# Antibody variants against a Gcp-like domain-containing protein

The target was a Gcp-like domain-containing protein from the Microgenomates group, and the binder was an antibody Fv. All structures and effects on binding described here were computed, not measured.

Target sequence: MRLYIDTSDAEKVEVVLKKDSQEIDTKVAKNRYGSQVLLYLITDLLKMNTLEFRDLKEIEVNTGPGSFTGLRVGVSVANALGLALNILVNGKKQEVNLRYT

Starting design: VH: EVQLVESGGGLVQPGGSLRLSCAASGFTVSLYKMNWVRQAPGKGLEWVGEIKASFAGDTTHYAESVKGRFTISRDDSKNSLYLQMNSLKTEDTAVYYCARLGRIRVSYGGGRQFTHPWGQGTTVTVSS VL: DIVMTQTPLSLSVTPGQPASISCKSSQSLDGPYGYNSLNWVLQKPGQSPQRLIYEFYFRDSGVPDRFSGSGSGTDFTLKISRVEAEDVGVYYCMQRRNPPTFGQGTKLEIK

Folding the sequences together gives this model.
């Protein structure tokens, strides 16, 4: 099971649950500052699908272009999850960085 | 293209049984929570029940009005969903839809589009 | 179960005029940090239902910008800024937590 995090849009935060290239479910909210709203969305998405964080095998995160403040939050949460769960982020074990335009 | 097609509706007497089918194409039905929703003549939409995705253990849940009488199942080899209806009552008269209430994203013409996650419906009439 | 109550149950609108549909839930649909899971669904005459608004604020692809959602907590509103003939049908609010539940529907007609 894969998690996709997209915080590039100034107006919304999107999290997507994926399996085998198919989108299983999504949660979207108005873009609110801070990692707590993003973590809550991820937790709620997993619970609604009868999953736990340990069921995640990879994290995908949008690194840009887009909202700088939003991207920082998304990348930071993705890297923290990758470290805490010992899984790849964007196919890498190393932290992913923001893409400058 | 994502498509859901219901079949198996018809006229049945109270106390009878009927089995509805829902054939899915354009997506793998076992990866999603699937729902049956019904609409009595001139009435609104009513959720009937669900079957969870295979990764979530295939568990089913039902509205109180049908619990014990209706059974939802899925055949992954046929990419199909079923509703077995027993002990039918006149109140069960409705159009029955299978539906995926979550969002489906598909690609078409070089862009992304969302398609209709509901079937066309099949009519069940329970009458003496 | 979360009960969804819609008002009005029917409304008749002159083309070009605005319309507003209210939906109330028996429990707050707000999550922490201000998000919610309210959806708006339209069933046009002779058709299956189709989703208009997901996660309260966001229009599905291809839905005209004259449709908008607002509200929070237990009180939600769908607005159509300028009703067109193609907007005829029954509008449902829906929440998709376990179990999903629908409002009674609001029939929109053209005068």
């Amino acid at each position: 099971m894969r998690l996709y995090i997209d915080t590039s849009d100034a107006e919304k935060v999107e999290v997507v649950l994926k399996k085998d290239s198919q989108e299983i479910d999504t949660k979207v909210a108005k873009n609110r500052y801070g990692s707590q709203v993003l973590l809550y969305l991820i937790t709620d998405l997993l619970k609604m699908n009868t999953l736990e964080f340990r069921d995640l095998k990879e994290i995908e995160v949008n690194t840009g272009p887009g909202s700088f403040t939003g991207l920082r939050v998304g990348v930071s949460v993705a890297n923290a999850l990758g470290l805490a769960l010992n899984i790849l982020v964007n196919g890498k074990k190393q932290e992913v960085n923001l893409r400058y335009t | 293209e994502v498509q859901l097609v219901e079949s198996g509706g018809g006229l049945v007497q109270p106390g009878g049984s009927l089995r509805l089918s829902c054939a899915a194409s354009g997506f793998t039905v076992s990866l999603y929570k699937m729902n049956w929703v019904r609409q009595a003549p001139g009435k609104g939409l009513e959720w009937v029940g669900e079957i969870k995705a295979s990764f979530a253990g295939d568990t089913t849940h039902y509205a109180e009005s049908v619990k014990g009488r209706f059974t939802i199942s899925r055949d992954d080899s046929k990419n199909s969903l079923y509703l077995q209806m027993n002990s039918l009552k006149t109140e069960d008269t409705a159009v029955y839809y299978c539906a995926r209430l979550g969002r489906i994203r598909v690609s078409y013409g070089g862009g992304r589009q969302f398609t209709h996650p509901w079937g066309q419906g099949t009519t069940v009439t329970v009458s003496s | 179960d979360i009960v969804m109550t819609q008002t009005p149950l029917s409304l008749s609108v002159t083309p070009g005029q605005p319309a507003s549909i209210s939906c109330k839930s028996s429990q707050s649909l707000d999550g922490p940090y201000g998000y919610n899971s309210l959806n708006w669904v339209l069933q046009k005459p002779g058709q299956s239902p189709q989703r208009l608004i997901y996660e309260f604020y966001f229009r599905d692809s291809g839905v005209p910008d004259r449709f908008s959602g607002s509200g929070s907590g237990t009180d939600f509103t769908l607005k159509i800024s300028r009703v067109e003939a193609e907007d005829v049908g029954v509008y449902y609010c829906m929440q998709r937590r376990n179990p999903p539940t629908f409002g009674q529907g609001t029939k929109l007609e053209i005068k």

Residues are numbered sequentially along each chain. The starting design lay across the target's strands and a neighbouring helix. Heavy-chain Phe55 rested against target Met1, Ile24 and Leu51, while arginines in CDR-H3 paired with target Glu14 and Glu23. Light-chain Tyr33 and Tyr35 covered the helix around target Tyr40, and CDR-L2 lay over target Val28 to Lys30. Light-chain Arg96 and Arg97 formed salt bridges with target Asp25 and Asp44, respectively.

Each round altered the best design so far, called the parent.

## Round 1: asparagine in place of heavy-chain Arg103, tyrosine in place of light-chain Phe56

These mutations were predicted to boost binding, and both were carried forward. Arg103 had formed a salt bridge with target Glu14. Asn103 instead lay against target Thr26 and hydrogen-bonded through its backbone to Asp25 and Thr26. Light-chain Tyr56 only grazed target Lys30, so the closer fit to the strand seemed the likelier cause, although neither mutation was tested alone.

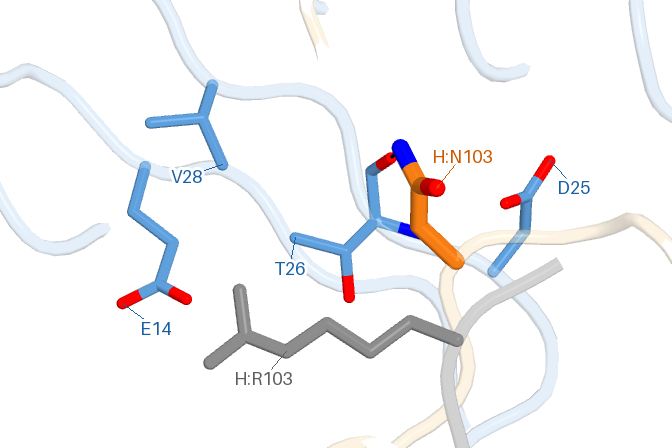
Asparagine (orange) in place of heavy-chain Arg103 (gray), with target Glu14, Asp25, Thr26 and Val28 in blue. Each close-up shows one of several predicted models, with close polar atoms joined by dashes; the text counts only contacts that most of the models share.

## Round 2: leucine in place of heavy-chain Arg105, aspartate in place of light-chain Ser37

Predicted binding hardly changed, and the parent was kept. Leu105 gave up the arginine's salt bridge to target Glu14, but heavy-chain Arg112 took it over. Asp37 paired with target Lys27 as light-chain Glu55 lost its own bridge to that lysine. The target's charges appeared simply to have changed partners.

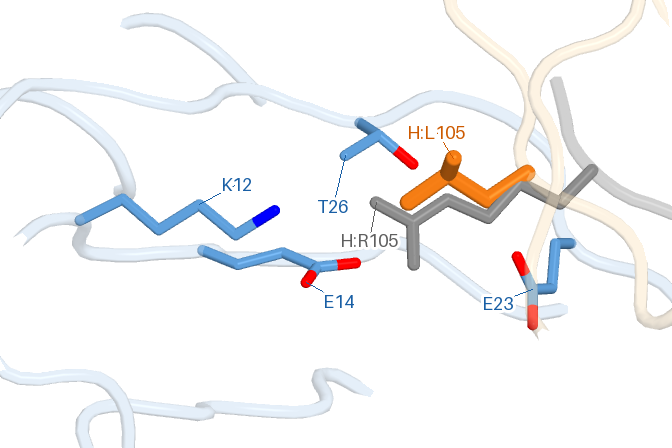
Leucine in place of heavy-chain Arg105, with target Lys12, Glu14, Glu23 and Thr26.

## Round 3: serine in place of heavy-chain Arg105, leucine in place of light-chain Tyr35

This variant was predicted to bind about as well as the parent, which remained. Ser105 exchanged the salt bridge with target Glu14 for a hydrogen bond to Glu23. Leu35 kept the tyrosine's contacts with target Ala29, Tyr40 and Leu41 but not Val37, suggesting that an aliphatic side chain could serve here.

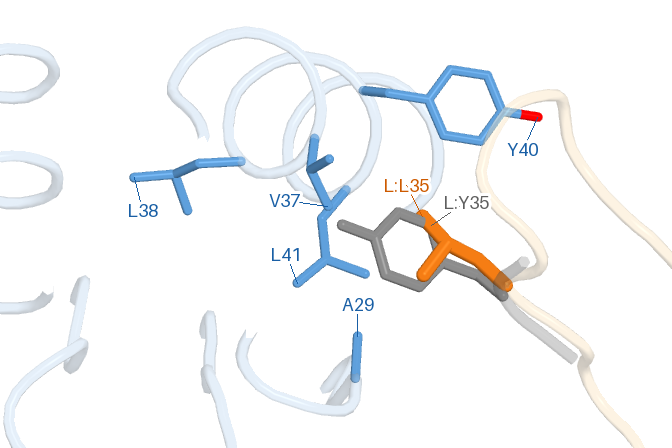
Leucine in place of light-chain Tyr35, with target Ala29, Val37, Tyr40 and Leu41.

## Round 4: proline in place of heavy-chain Phe55, glutamine in place of light-chain Asn36

The pair was predicted to diminish binding sharply and was dropped. Phe55 had spanned target Met1, Ile24 and Leu51, whereas proline reached only Met1. Heavy-chain Arg112 also lost its bridge to target Glu23. Gln36, like the asparagine, merely brushed target Lys27, so poorer coverage of the hydrophobic patch was the more plausible cause.

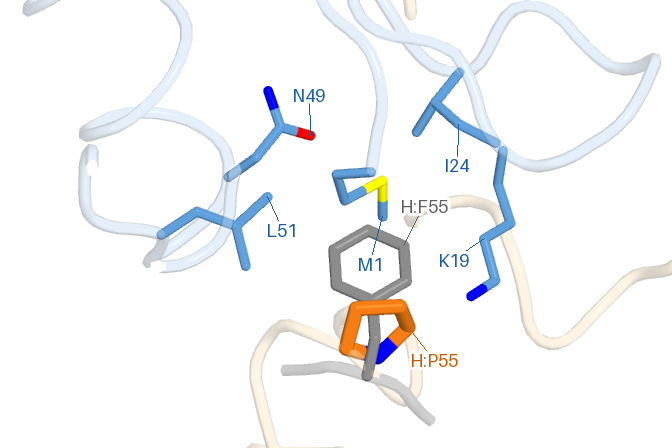
Proline in place of heavy-chain Phe55, with target Met1, Ile24 and Leu51.

## Round 5: isoleucine in place of heavy-chain Tyr32, lysine in place of heavy-chain Ile104

No appreciable change in binding was predicted, so the parent stood. Ile32 lost the tyrosine's hydrogen bond to the backbone of target Glu23 but nestled against Gln22 and Ile24. Position 104 stayed at the fringe of the interface. New hydrogen bonds elsewhere, to target Gln22 and Asp44, may have offset the losses, which included the heavy-chain Arg112 salt bridge.

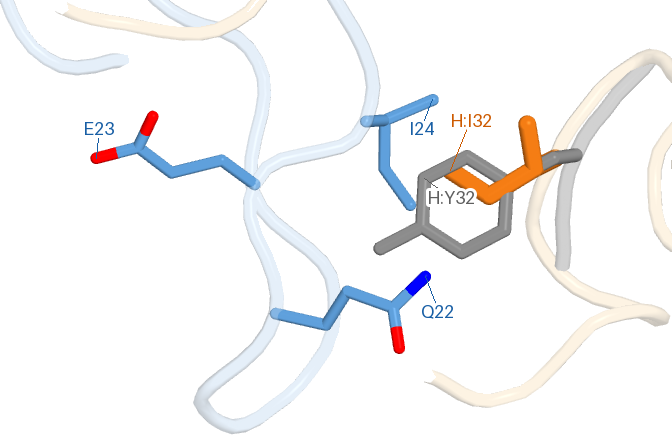
Isoleucine in place of heavy-chain Tyr32, with target Gln22, Glu23 and Ile24.

## Round 6: serine in place of heavy-chain Asp58, valine in place of light-chain Tyr35

A boost in binding was predicted, and this variant became the parent. Neither residue at position 58 made lasting contact with the target. Val35 retained target Tyr40 and Leu41 while releasing Ala29 and Val37. Nearby, light-chain Asn36 gained a backbone hydrogen bond to target Lys27, light-chain Glu55 settled against that lysine, and light-chain Tyr33 met the target's own Tyr33. The smaller valine may have let the loop seat better, though the serine could also have contributed.

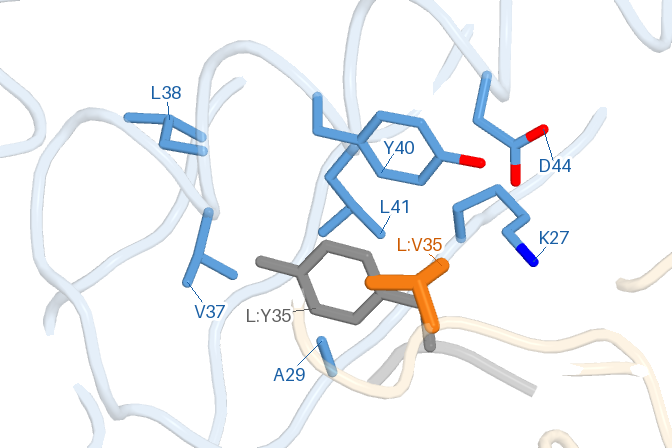
Valine in place of light-chain Tyr35, with target Lys27, Ala29, Val37, Tyr40 and Leu41.

## Round 7: glutamine in place of heavy-chain Asn103, valine in place of heavy-chain Ile104

Together these were predicted to boost binding, and both passed into the parent. Gln103 preserved the hydrogen bonds to target Asp25 and Thr26. Val104 rested against target Glu23, which isoleucine had only skimmed. Elsewhere, hydrogen bonds to target Gln22 disappeared, but light-chain Glu55 gained one to the backbone of target Val28. Light-chain Arg96 also no longer sat close to the like charge of target Lys27, so the benefit may have come from several small adjustments.

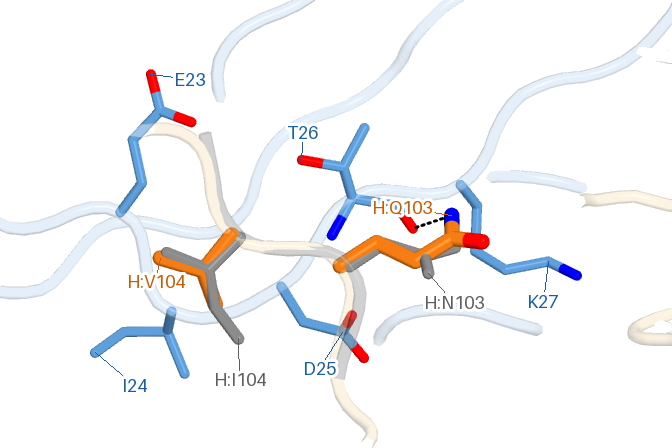
Glutamine and valine in place of heavy-chain Asn103 and Ile104, with target Glu23 through Lys27.

## Round 8: phenylalanine in place of heavy-chain Tyr32, proline in place of light-chain Ser37

Predicted binding was greatly diminished, and neither mutation was kept. Phe32 lacked the hydrogen bond to the backbone of target Glu23, and Pro37 lacked the serine's bond to target Lys27. Light-chain Asn36 and Glu55 also lost contacts with that strand. Because the Ile32 variant had tolerated losing the Glu23 bond, disruption around Lys27 was the stronger suspect.

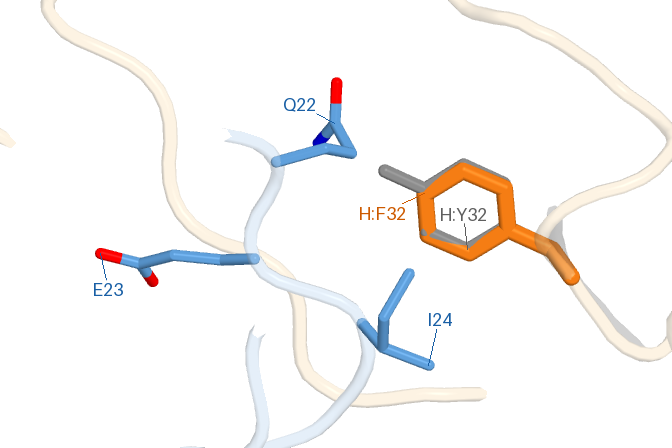
Phenylalanine in place of heavy-chain Tyr32, with target Gln22, Glu23 and Ile24.

## Round 9: proline in place of heavy-chain Lys33, tyrosine in place of heavy-chain Arg112

These mutations left predicted binding essentially level and were not adopted. Position 33 had no stable target contact before or after. Tyr112 lost the salt bridge to target Glu23, but heavy-chain Arg105 still engaged that glutamate, which may have made a second arginine dispensable.

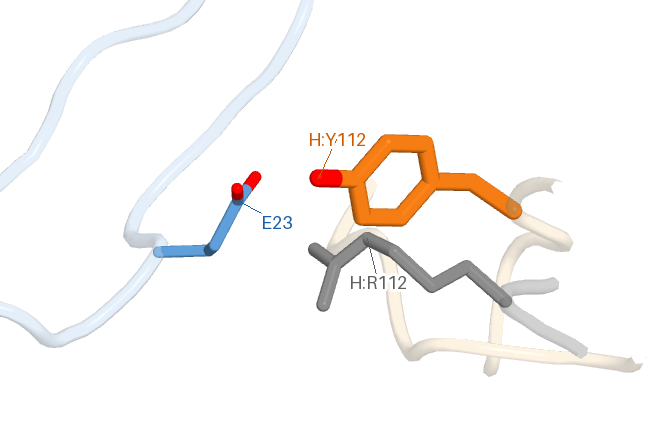
Tyrosine in place of heavy-chain Arg112, with target Glu23.

## Round 10: serine in place of heavy-chain Gln103, valine in place of light-chain Tyr33

Binding was predicted to stay much the same, and the parent was retained. Ser103 kept the hydrogen bonds from its backbone to target Asp25 and Thr26. Val33 lost contact with target Tyr33 and the hydrogen bond to Gln36, yet still covered Gln36, Val37 and Tyr40. Both smaller residues apparently preserved the interactions that mattered most.

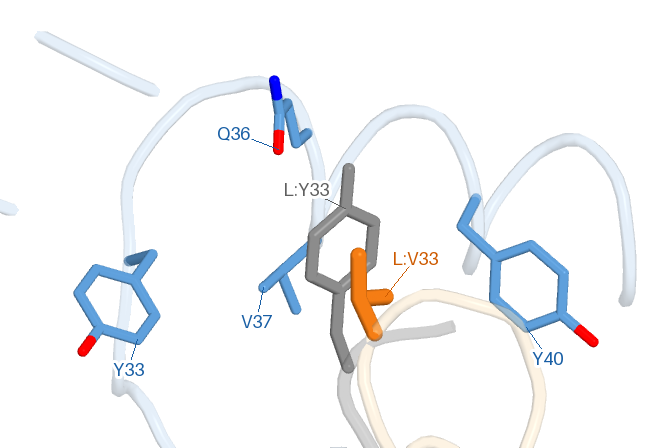
Valine in place of light-chain Tyr33, with target Tyr33, Gln36, Val37 and Tyr40.

## Round 11: histidine in place of heavy-chain Phe55, leucine in place of light-chain Ser37

This combination was predicted to diminish binding severely and was set aside. The more polar His55 touched target Met1 and Leu51 but no longer Ile24. Leu37 reached target Met48 at the expense of the hydrogen bond to Lys27, and light-chain Asn36 and Glu55 lost contacts with that lysine too. Either site could have accounted for the decline.

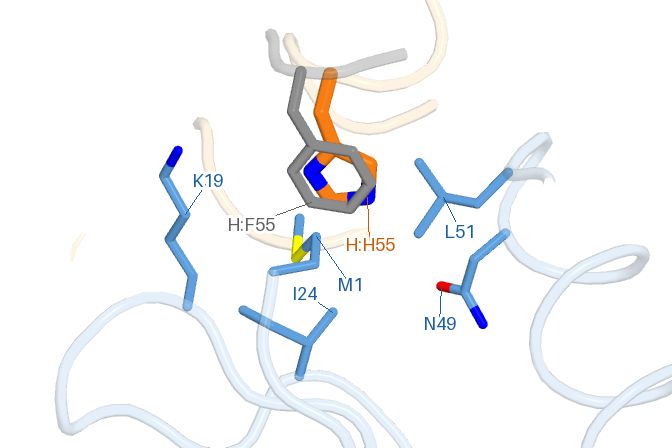
Histidine in place of heavy-chain Phe55, with target Met1, Ile24 and Leu51.

## Round 12: arginine in place of light-chain Ser37, tryptophan in place of light-chain Arg96

The prediction was for much diminished binding, so the parent stayed. Arg37 gained a salt bridge to target Asp44 but put a positive charge beside Lys27, where serine had offered a hydrogen bond. Trp96 kept contact with target Met48 while forfeiting the bridge to Asp25 and the bond to the Thr26 backbone. Both changes plausibly spoiled the polar match to this strand.

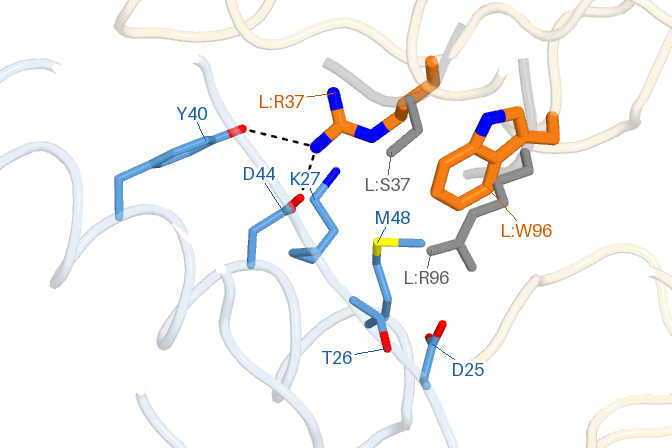
Arginine and tryptophan in place of light-chain Ser37 and Arg96, with target Asp25, Thr26, Lys27, Asp44 and Met48.

## Round 13: tyrosine in place of heavy-chain Arg105, glycine in place of light-chain Tyr57

These mutations were predicted to diminish binding markedly and were discarded. Tyr105 replaced salt bridges to target Glu14 and Glu23 with a hydrogen bond to Glu14 and packing against Glu23 and Thr26. Gly57 lost contact with target Lys30, and other light-chain contacts with Lys27, Val28 and Lys30 went too. Leucine and serine had been tolerated at position 105 in an earlier parent, which pointed toward the glycine without excluding a cost from the bulky tyrosine.

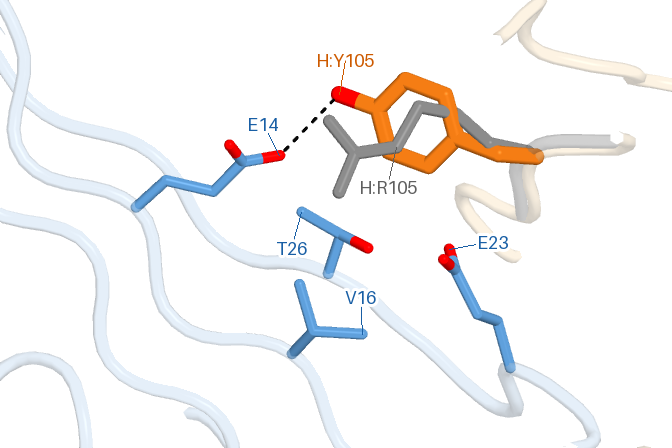
Tyrosine in place of heavy-chain Arg105, with target Glu14, Val16, Glu23 and Thr26.

## Round 14: aspartate in place of heavy-chain Phe55, arginine in place of light-chain Ser37

Predicted binding fell far below that of the parent, which was kept. Asp55 paired with target Lys19 but abandoned Met1, Ile24 and Leu51. Arg37 again bridged to target Asp44 while bringing a like charge close to Lys27. The new salt bridges apparently could not repay the lost hydrophobic packing and hydrogen bonds.

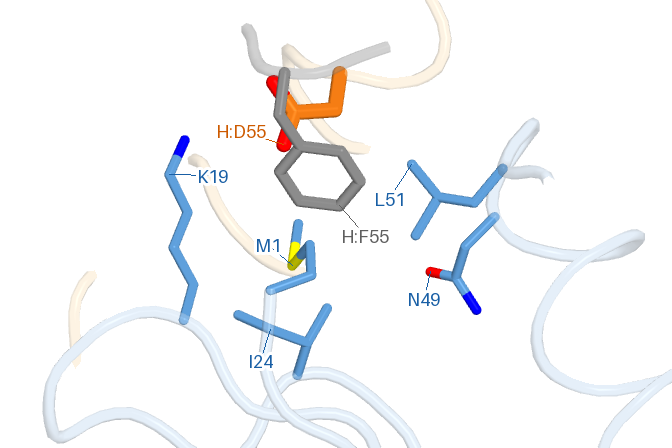
Aspartate in place of heavy-chain Phe55, with target Met1, Lys19, Ile24 and Leu51.

## Round 15: methionine in place of light-chain Tyr33, serine in place of light-chain Tyr54

The pair was predicted to diminish binding and was not carried forward. Met33 still touched target Gln36 and Val37 but lost target Tyr33, Tyr40 and the Gln36 hydrogen bond. Ser54, in the framework, no longer reached target Val28. Since the tolerated Val33 had kept hold of Tyr40, lost packing there or at Val28 could explain the result.

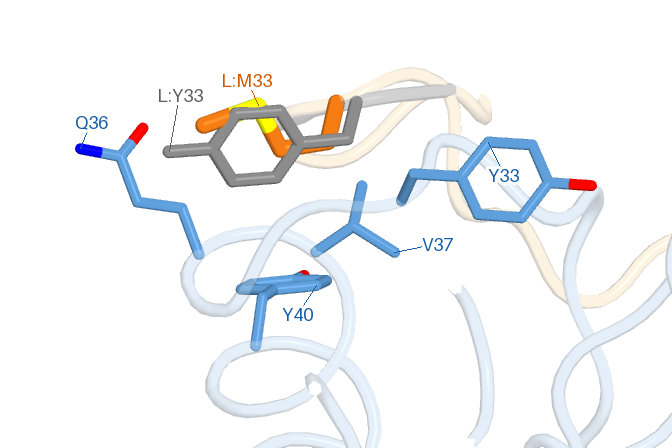
Methionine in place of light-chain Tyr33, with target Tyr33, Gln36, Val37 and Tyr40.

## The final design and the target's preferences

The round 7 variant ranked highest and was predicted to bind far better than the start. It carried heavy-chain Ser58, Gln103 and Val104 with light-chain Val35 and Tyr56, and its interface was modelled with confidence.

Final design: VH: EVQLVESGGGLVQPGGSLRLSCAASGFTVSLYKMNWVRQAPGKGLEWVGEIKASFAGSTTHYAESVKGRFTISRDDSKNSLYLQMNSLKTEDTAVYYCARLGQVRVSYGGGRQFTHPWGQGTTVTVSS VL: DIVMTQTPLSLSVTPGQPASISCKSSQSLDGPYGVNSLNWVLQKPGQSPQRLIYEYYFRDSGVPDRFSGSGSGTDFTLKISRVEAEDVGVYYCMQRRNPPTFGQGTKLEIK

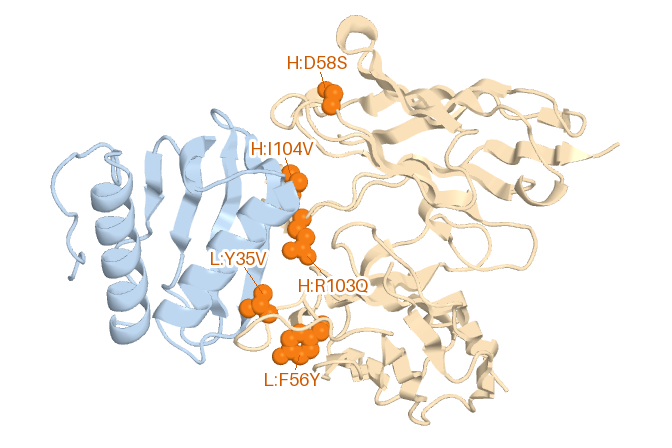
The final complex, with the target pale blue, the binder pale orange and side chains that differ from the start as orange spheres.

Because mutations came in pairs, the preferences of single positions remained inferences. In the heavy chain, the predictions favored phenylalanine at 55 over target Met1, Ile24 and Leu51, and a neutral polar residue at 103 whose backbone could bond to target Asp25 and Thr26. Arginine at 105 or 112 could be spared in some combinations.

In the light chain, they favored a compact hydrophobic residue at 35, a side chain at 33 that reached target Tyr40, and a small polar partner for target Lys27 at 37. They also favored keeping tyrosines at 54 and 57 against target Val28 and Lys30, and arginine at 96 opposite target Asp25.

The changes to avoid were proline or polar residues at heavy-chain 55, proline, leucine or arginine at light-chain 37, and removal of the light-chain rings covering the strand. An added salt bridge was no substitute for those contacts in the predictions.